Antibody replacements at the Clp R domain of Rickettsia prowazekii ClpB

The surface this antibody covers lies on the Clp R domain of the chaperone ClpB from Rickettsia prowazekii. It spans two helical stretches and their adjoining loops, where leucines and isoleucines sit among asparagines, charged side chains and exposed backbone. The binder is an Fv with a heavy and a light chain. All structures and binding effects described here are computed, and none is measured.

Target sequence: IDKFTAHAKSVIANHQSLAIKNDHQQILPLHLLSSLLSEETGIIQALINNIGGNINLLKDQVQLELNKIPKIQVDGGGQIYYSAEDLKVLEKSSSIAKDSGDSFVTIERIFEALTYDNTIAGKILTNNGINSKKLATAILHLRKG

Starting antibody: VH: QVQLQESGPGLVKPSETLSLTCTVSGFLSEGYRYHWVRQAPGKGLEWLGVILSFGSTLYNTPFTSRLTISVDTSKNQFSLKLSSVTAADTAVYYCARGEQFVFEHWGQGTLVTVSS VL: EIVLTQSPDFQSVTPKEKVTITCRASQSVESWLHWYQQKPDQSPKLLIKHATTLQSGIPSRFSGSGSGTDFTLTINSLEAEDAATYYCQQGYTSQVTFGQGTKLEIK

Here is the predicted structure of the unmutated complex.
Amino acid sequence: IDKFTAHAKSVIANHQSLAIKNDHQQILPLHLLSSLLSEETGIIQALINNIGGNINLLKDQVQLELNKIPKIQVDGGGQIYYSAEDLKVLEKSSSIAKDSGDSFVTIERIFEALTYDNTIAGKILTNNGINSKKLATAILHLRKG
Amino acid sequence: QVQLQESGPGLVKPSETLSLTCTVSGFLSEGYRYHWVRQAPGKGLEWLGVILSFGSTLYNTPFTSRLTISVDTSKNQFSLKLSSVTAADTAVYYCARGEQFVFEHWGQGTLVTVSS
Amino acid sequence: EIVLTQSPDFQSVTPKEKVTITCRASQSVESWLHWYQQKPDQSPKLLIKHATTLQSGIPSRFSGSGSGTDFTLTINSLEAEDAATYYCQQGYTSQVTFGQGTKLEIK
């Protein structure tokens, strides 16, 4: 877990901030997907383009689903927490990185990990043609260039 | 080959709700998007909205207050309800299917006239 | 809202001639631009997807080109059955729009 890249740590911090700003009780894989789609390196956009996906439609669908999450107003500065599903995605990203021979967990491995679960975030990705097999191939091609 | 067929009343009174159903041959397939598009007589095409087989929806912004799109996976159907109709809602209504907002398959269309 | 403006609105053409129809977007839609043919009293039919990809079953005389804001549908050696209205459509965002249409008639 301490082996995340600086960009991956930034994405993780941003998805926590997103949940707080939206007054959501839990940090979800949906927040993580939203943070990945808005990340500044352009790696996630390049991967989506390589697969033939449309990042703008993904962003729209993520925002629609985020708007459905009930907002909780908690007095006393209530601390939100990571959902079990979100922690599972982060753990999966470490496992994928290790099995692939990576020295650090990168943002593309976090993105890949999202495709493995039947969360709303995972369903958005697969419904838009982004599955684990295609994404693994796209990451390999990106790293060879 | 997938076939889509619209059904519903051809005449609706002003201020009432227009209700149509699209029946899809076979299953409502994962990975496809299911749309409603309309065309007023002599006019161009206007997209209304989309539903996925698991119930998530996106609507064309002007219709968000009047439009409901729903799905019944057990019947392989998705439906349109447009409330508070006026004569401006007279059109041929099409259902359509495709990936990534490409409309690969279309129903035959059904004319709905809004008149008292 | 992304406005698609087609040119021309109407064209009367001689069979076997080459026809071009343009579609201009008010902002970049990259390659998320699609073309449809609609004959009188029929539903639209997909011709070209993603600016350049010919749909299966569509005659090879149809082709598409362009990216970003400027797109062209080309019909090489027009046939009588090609008399129809043609629409471009963008799917770059969830707010889908269509061009106003281009009607082709055969002389």

Residues are numbered sequentially along each chain, without an antibody numbering scheme. In the starting model, heavy R33 hydrogen-bonds to target Q61 and N128. Heavy L52, L58 and F101 rest against target Q61, L64 and L57, respectively, while heavy S56 bonds to target E65 and heavy Q100 to the backbone of target G52 and N128. Light W32 covers target G53 and N54, the backbones of light G91 and Y92 bond to target N54, and light S94 holds target D60. This design is the current lead at the outset, and each candidate makes one replacement in whichever design leads at the time.

For this binder, T to N at light position 93 is predicted to hinder binding. The threonine, in CDR-L3, only grazes target L57 and D60, and the asparagine adds just a glancing contact with target N56. Heavy Q100 also shifts a hydrogen bond from the backbone of target G52 to that of N54 and settles against target G53. These small changes do not clearly explain the loss.

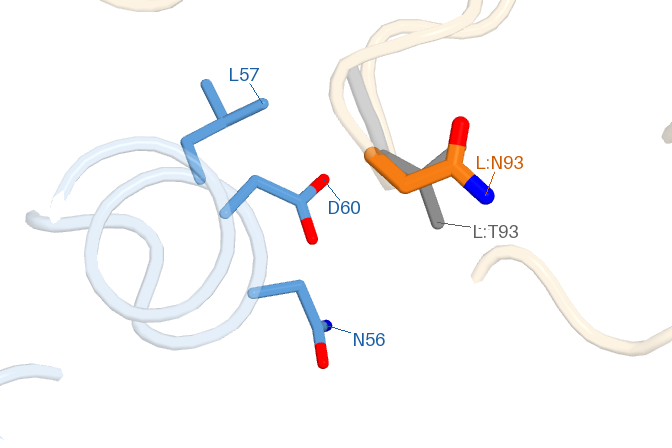
T to N at light position 93, with the old side chain gray, the new one orange, and target N56, L57 and D60 blue. Only one of the repeated predictions is pictured each time, with dashes for its possible hydrogen bonds; the text follows the consensus of the predictions, so the two can differ.

The variant with T to M at light position 93 is predicted to bind much less avidly than the current lead. The threonine's faint contacts give way to a complex that cannot be placed reliably. A long, flexible side chain may disturb a loop whose neighboring residues bond to the target.

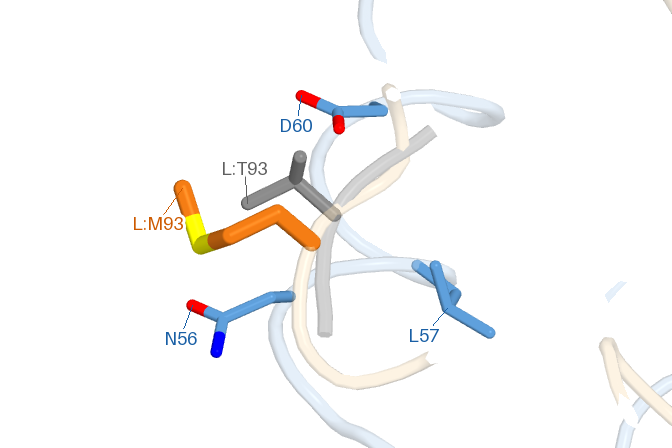
T to M at light position 93, shown with target N56, L57 and D60.

It seems from the model that W to Y at light position 32 is strongly unfavorable to binding. The tryptophan in CDR-L1 lies across target G53 and N54, whereas tyrosine yields no dependable binding arrangement. Glycine leaves the target backbone exposed, and the broad indole probably covers it better than a single ring can.

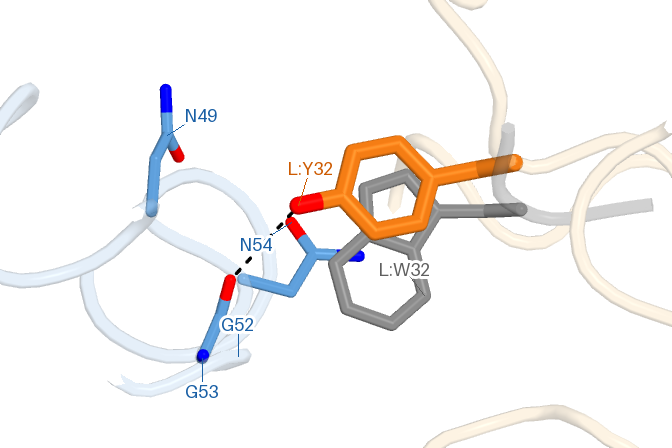
W to Y at light position 32, shown with target N49, G52, G53 and N54.

Here F to W at heavy position 101 sharply lowers predicted binding. The phenylalanine in CDR-H3 makes a hydrophobic contact with target L57, but with tryptophan the antibody's placement becomes uncertain. The larger ring may not fit the available space.

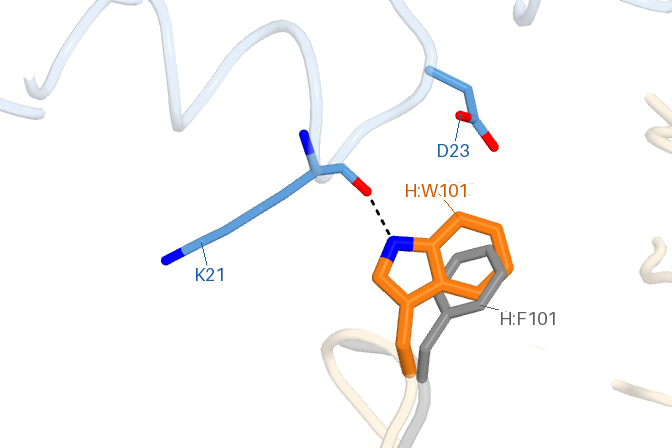
F to W at heavy position 101, with the old binder overlaid on the new pose and target K21 and D23 drawn.

Given L to S at heavy position 52, the candidate is expected to fall far short of the current lead. The leucine in CDR-H2 leans on target Q61, and the serine variant has no trustworthy pose from which to read contacts. Serine may leave too little nonpolar surface at this spot.

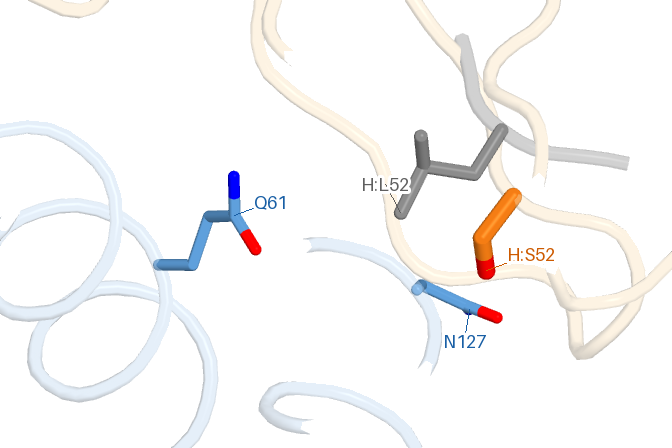
L to S at heavy position 52, shown with target Q61 and N127.

For this binder, T to Y at light position 93 greatly hinders modelled binding. Where threonine brushes target L57 and D60, tyrosine leaves the docking unresolved. Since asparagine, methionine and tyrosine all lose ground, the compact, branched threonine may matter for the shape of CDR-L3 more than for direct contact.

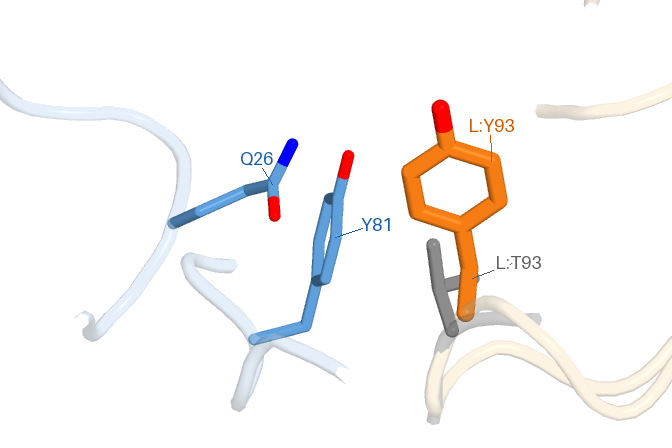
T to Y at light position 93, with the old binder overlaid on the new pose and target Q26 and Y81 drawn.

The variant with R to Q at heavy position 33 is expected to bind far more avidly than the current lead. The arginine in CDR-H1 bonds to target Q61 and N128, while the glutamine makes no lasting contact. Heavy Q100 also loses its bond to the backbone of target N128, and heavy F54 comes to rest on target E65. A plausible reading is that fitting a long, charged arginine here costs more than its hydrogen bonds repay. This candidate becomes the current lead.

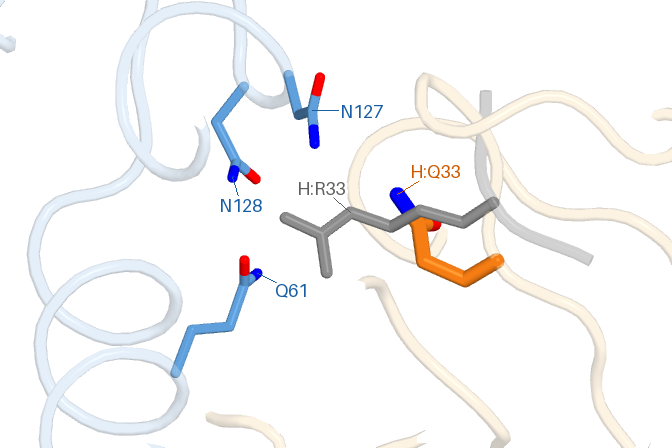
R to Q at heavy position 33, shown with target Q61, N127 and N128.

In the current lead, F to L at heavy position 101 seems slightly unfavorable to predicted binding. Both side chains sit against target L57, so the contact changes lie elsewhere. Heavy Y32, Q33 and L52 gain contacts with target N127, while heavy S53 loses its bond to that residue, heavy F54 leaves target E65, and heavy S56 releases target K68. The exchange appears nearly even, and phenylalanine stays.

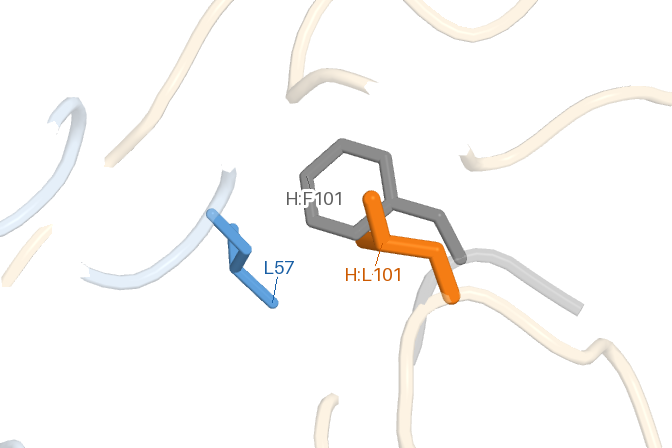
F to L at heavy position 101, shown with target L57.

Here L to D at heavy position 52 lowers computed binding by a wide margin. Leucine's contact with target Q61 is replaced by packing and a hydrogen bond at target N127. Heavy G31 and Q33 also bond to that asparagine, but the same heavy S53, F54 and S56 contacts disappear. The new bonds probably cannot pay for partly burying a negative charge.

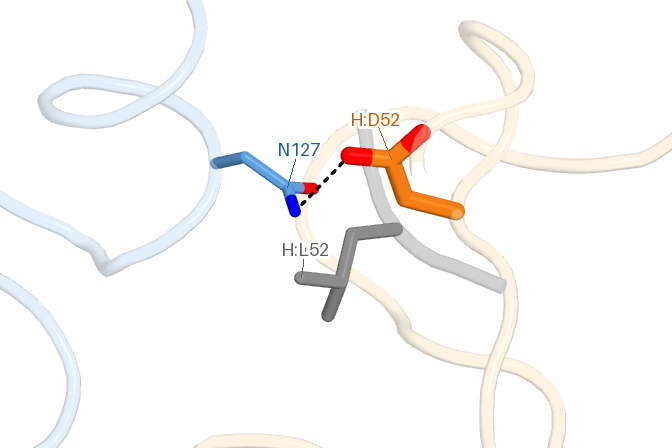
L to D at heavy position 52, with the old binder overlaid on the new pose and target N127 drawn.

Given E to T at heavy position 30, the candidate is expected to fall short of the current lead. The glutamate in CDR-H1 skims target N127, and threonine skims both T126 and N127. Heavy Q33, S53 and F54 gain contacts with target N127, while heavy F54 parts from target E65. The contacts offer no clear cause for the decline.

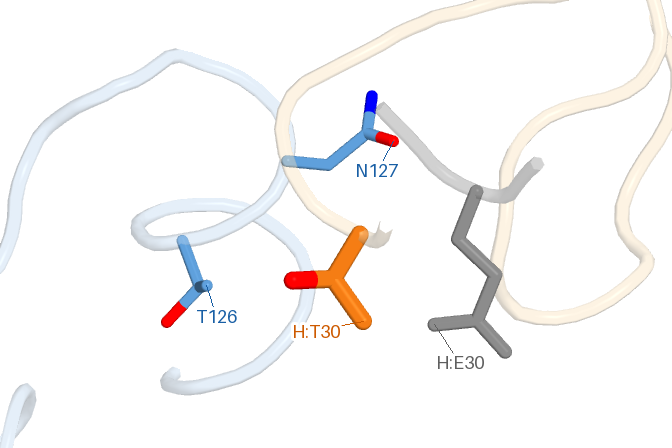
E to T at heavy position 30, shown with target T126 and N127.

The variant with W to N at light position 32 is predicted to bind less avidly than the current lead. Asparagine offers a hydrogen bond to target N54 but gives up the ring's coverage of target G53 and N54. Together with the tyrosine result, this suggests that the target loop prefers a wide, flat partner.

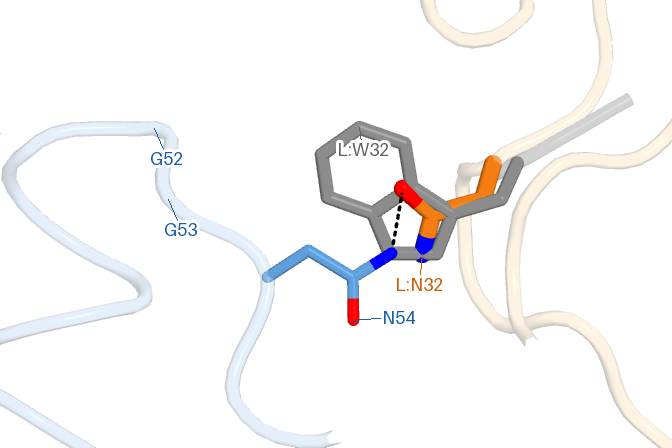
W to N at light position 32, shown with target G52, G53 and N54.

It seems that S to Q at heavy position 56 is unfavorable to modelled binding. The serine in CDR-H2 bonds to target E65 and K68. Glutamine keeps the E65 bond, drops K68, presses on target Q61 and L64, and bonds to the Q61 backbone. CDR-H1 gains bonds to target N127, while heavy S53 loses its own and heavy F54 leaves target E65. Despite its added contacts, the longer side chain may be costly to hold in place.

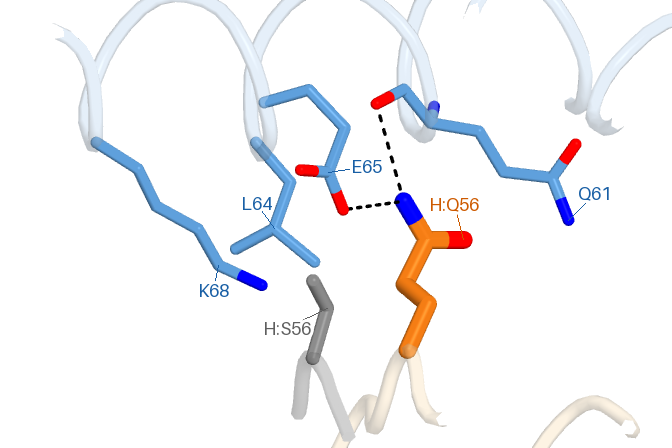
S to Q at heavy position 56, shown with target Q61, L64, E65 and K68.

Here L to T at heavy position 52 raises predicted binding. Unlike leucine, threonine only brushes target Q61, along with N127. The backbones of heavy E30 and Y32 now bond to target N127, and heavy E30 lies against target K123. In exchange, heavy S53, F54 and S56 lose their respective contacts with target N127, E65 and K68. Threonine may let CDR-H1 settle closer while keeping a methyl group that serine lacks and avoiding aspartate's charge, although serine was tested only alongside heavy R33. The current lead now carries heavy Q33 and T52.

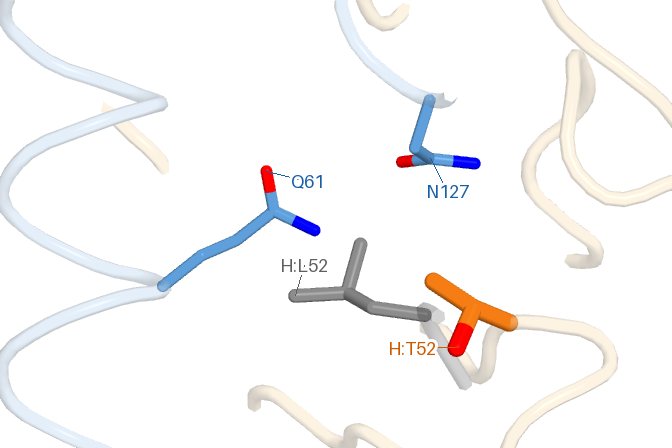
L to T at heavy position 52, with the old binder overlaid on the new pose and target Q61 and N127 drawn.

Given T to A at heavy position 57, the candidate is expected to roughly equal the current lead. This CDR-H2 threonine has only marginal contact with target L64 and K68, and alanine still grazes L64. The side chain appears to contribute little, and the replacement is not carried forward.

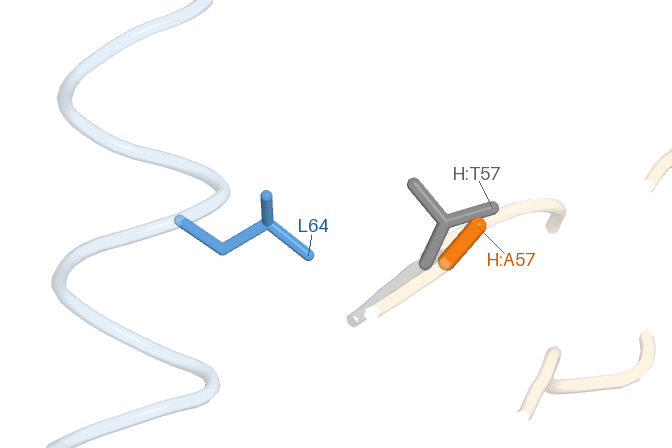
T to A at heavy position 57, shown with target L64.

For this binder, L to R at heavy position 58 is predicted to hinder binding severely. The leucine in CDR-H2 fits against target D60 and L64, whereas arginine produces no convincing pose. The nearby aspartate might seem to invite a positive charge, but nonpolar contact with target L64 probably matters more.

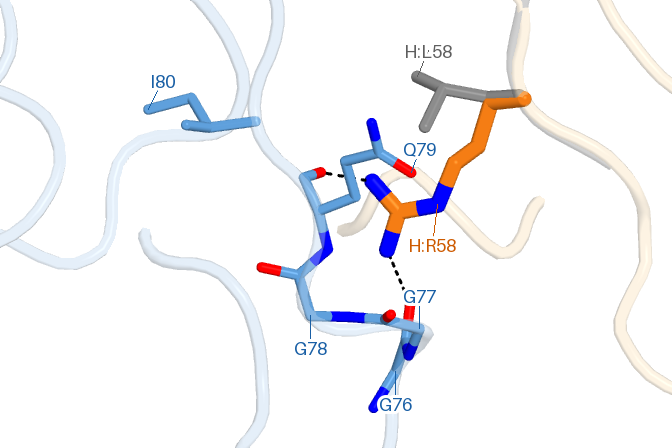
L to R at heavy position 58, with the old binder overlaid on the new pose and target G76, G77, G78, Q79 and I80 drawn.

The variant with F to L at heavy position 101, now made alongside heavy T52, is predicted to bind more avidly than the current lead. Leucine preserves the contact with target L57. Heavy Q100 trades its bond to the backbone of target G52 for one to that of N128, and the light Y92 backbone releases target N54. The same replacement is slightly harmful with heavy L52, so its value appears to depend on how heavy position 52 seats the antibody. This candidate becomes the current lead.

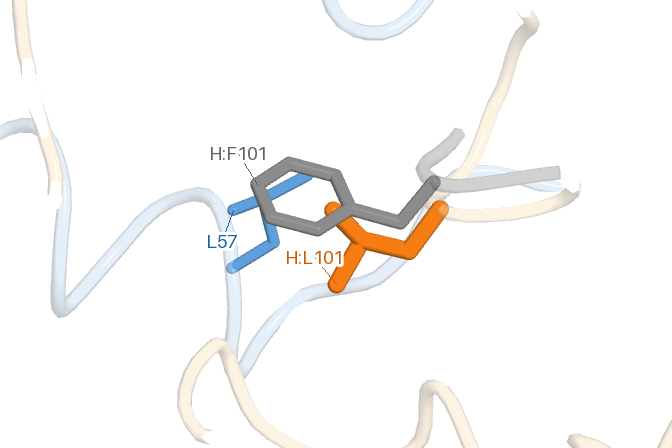
F to L at heavy position 101, shown with target L57.

It seems that S to N at heavy position 53 is inconsequential for predicted binding. Neither side chain keeps a steady hold on the target from this CDR-H2 position in the current lead, which fits the lack of effect. Serine is retained.

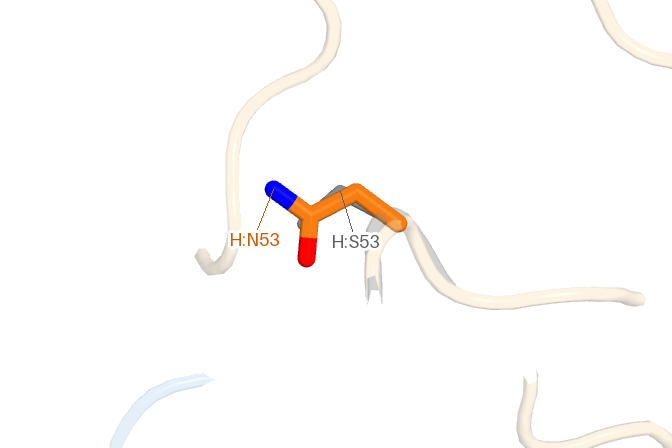
S to N at heavy position 53, with no target residue near enough to be drawn.

Here Q to F at heavy position 33 lowers computed binding. In the current lead, glutamine bonds to both the backbone and the side chain of target N127. Phenylalanine substitutes packing against target L57, Q61 and N127, while heavy Q100 returns from target N128 to G52 and light Y92 regains its bond to target N54. A neutral amide seems to suit this polar spot better than either a ring or arginine, and glutamine stays.

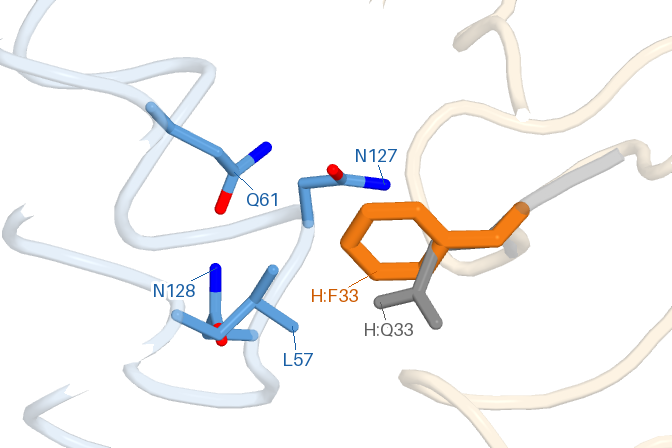
Q to F at heavy position 33, shown with target L57, Q61, N127 and N128.

The best design overall combines three heavy-chain replacements: R to Q at position 33, L to T at position 52 and F to L at position 101. Its light chain is unchanged. It is predicted to bind far better than the start, with a confidently modelled interface.

Final antibody: VH: QVQLQESGPGLVKPSETLSLTCTVSGFLSEGYQYHWVRQAPGKGLEWLGVITSFGSTLYNTPFTSRLTISVDTSKNQFSLKLSSVTAADTAVYYCARGEQLVFEHWGQGTLVTVSS VL: EIVLTQSPDFQSVTPKEKVTITCRASQSVESWLHWYQQKPDQSPKLLIKHATTLQSGIPSRFSGSGSGTDFTLTINSLEAEDAATYYCQQGYTSQVTFGQGTKLEIK

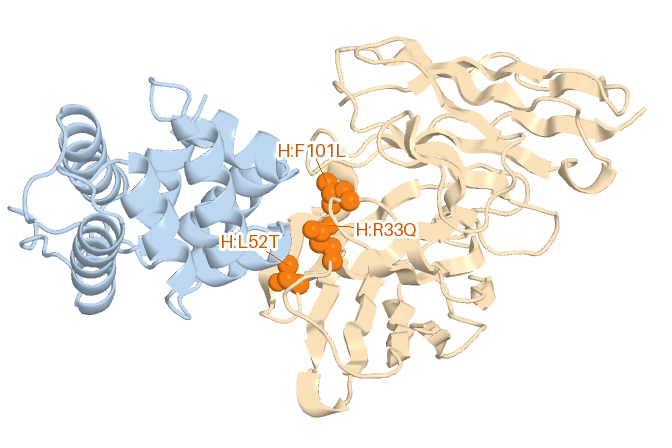
The whole final complex, with the target pale blue, the binder pale orange, and side chains that differ from the start as orange spheres.

The predictions favor a binder that surrounds target N127 with neutral hydrogen-bonding groups, supplied here by heavy Q33 and the backbones of heavy E30 and Y32, with a compact threonine at heavy 52 beside them. Nonpolar contacts flank this polar center: heavy F54 lies on target I120, K123, I124 and N127, heavy L58 on target D60 and L64, and heavy L101 on target L57, with that last leucine preferred when heavy T52 is present. Heavy Q100 bonds to the backbone of target N54 and N128. The favored design also keeps a broad tryptophan at light 32 over target G53 and N54, threonine at light 93, and small serines at heavy 56 and light 94 for target E65 and D60.

Heavy 53 and 57 tolerate the modest changes tested. The predictions argue against arginine or phenylalanine at heavy 33, aspartate or serine at heavy 52, threonine at heavy 30, glutamine at heavy 56, arginine at heavy 58 and tryptophan at heavy 101, as well as smaller residues at light 32 and larger ones at light 93. On this surface, they tend to favor side chains of suitable size and polarity over those that simply add contacts.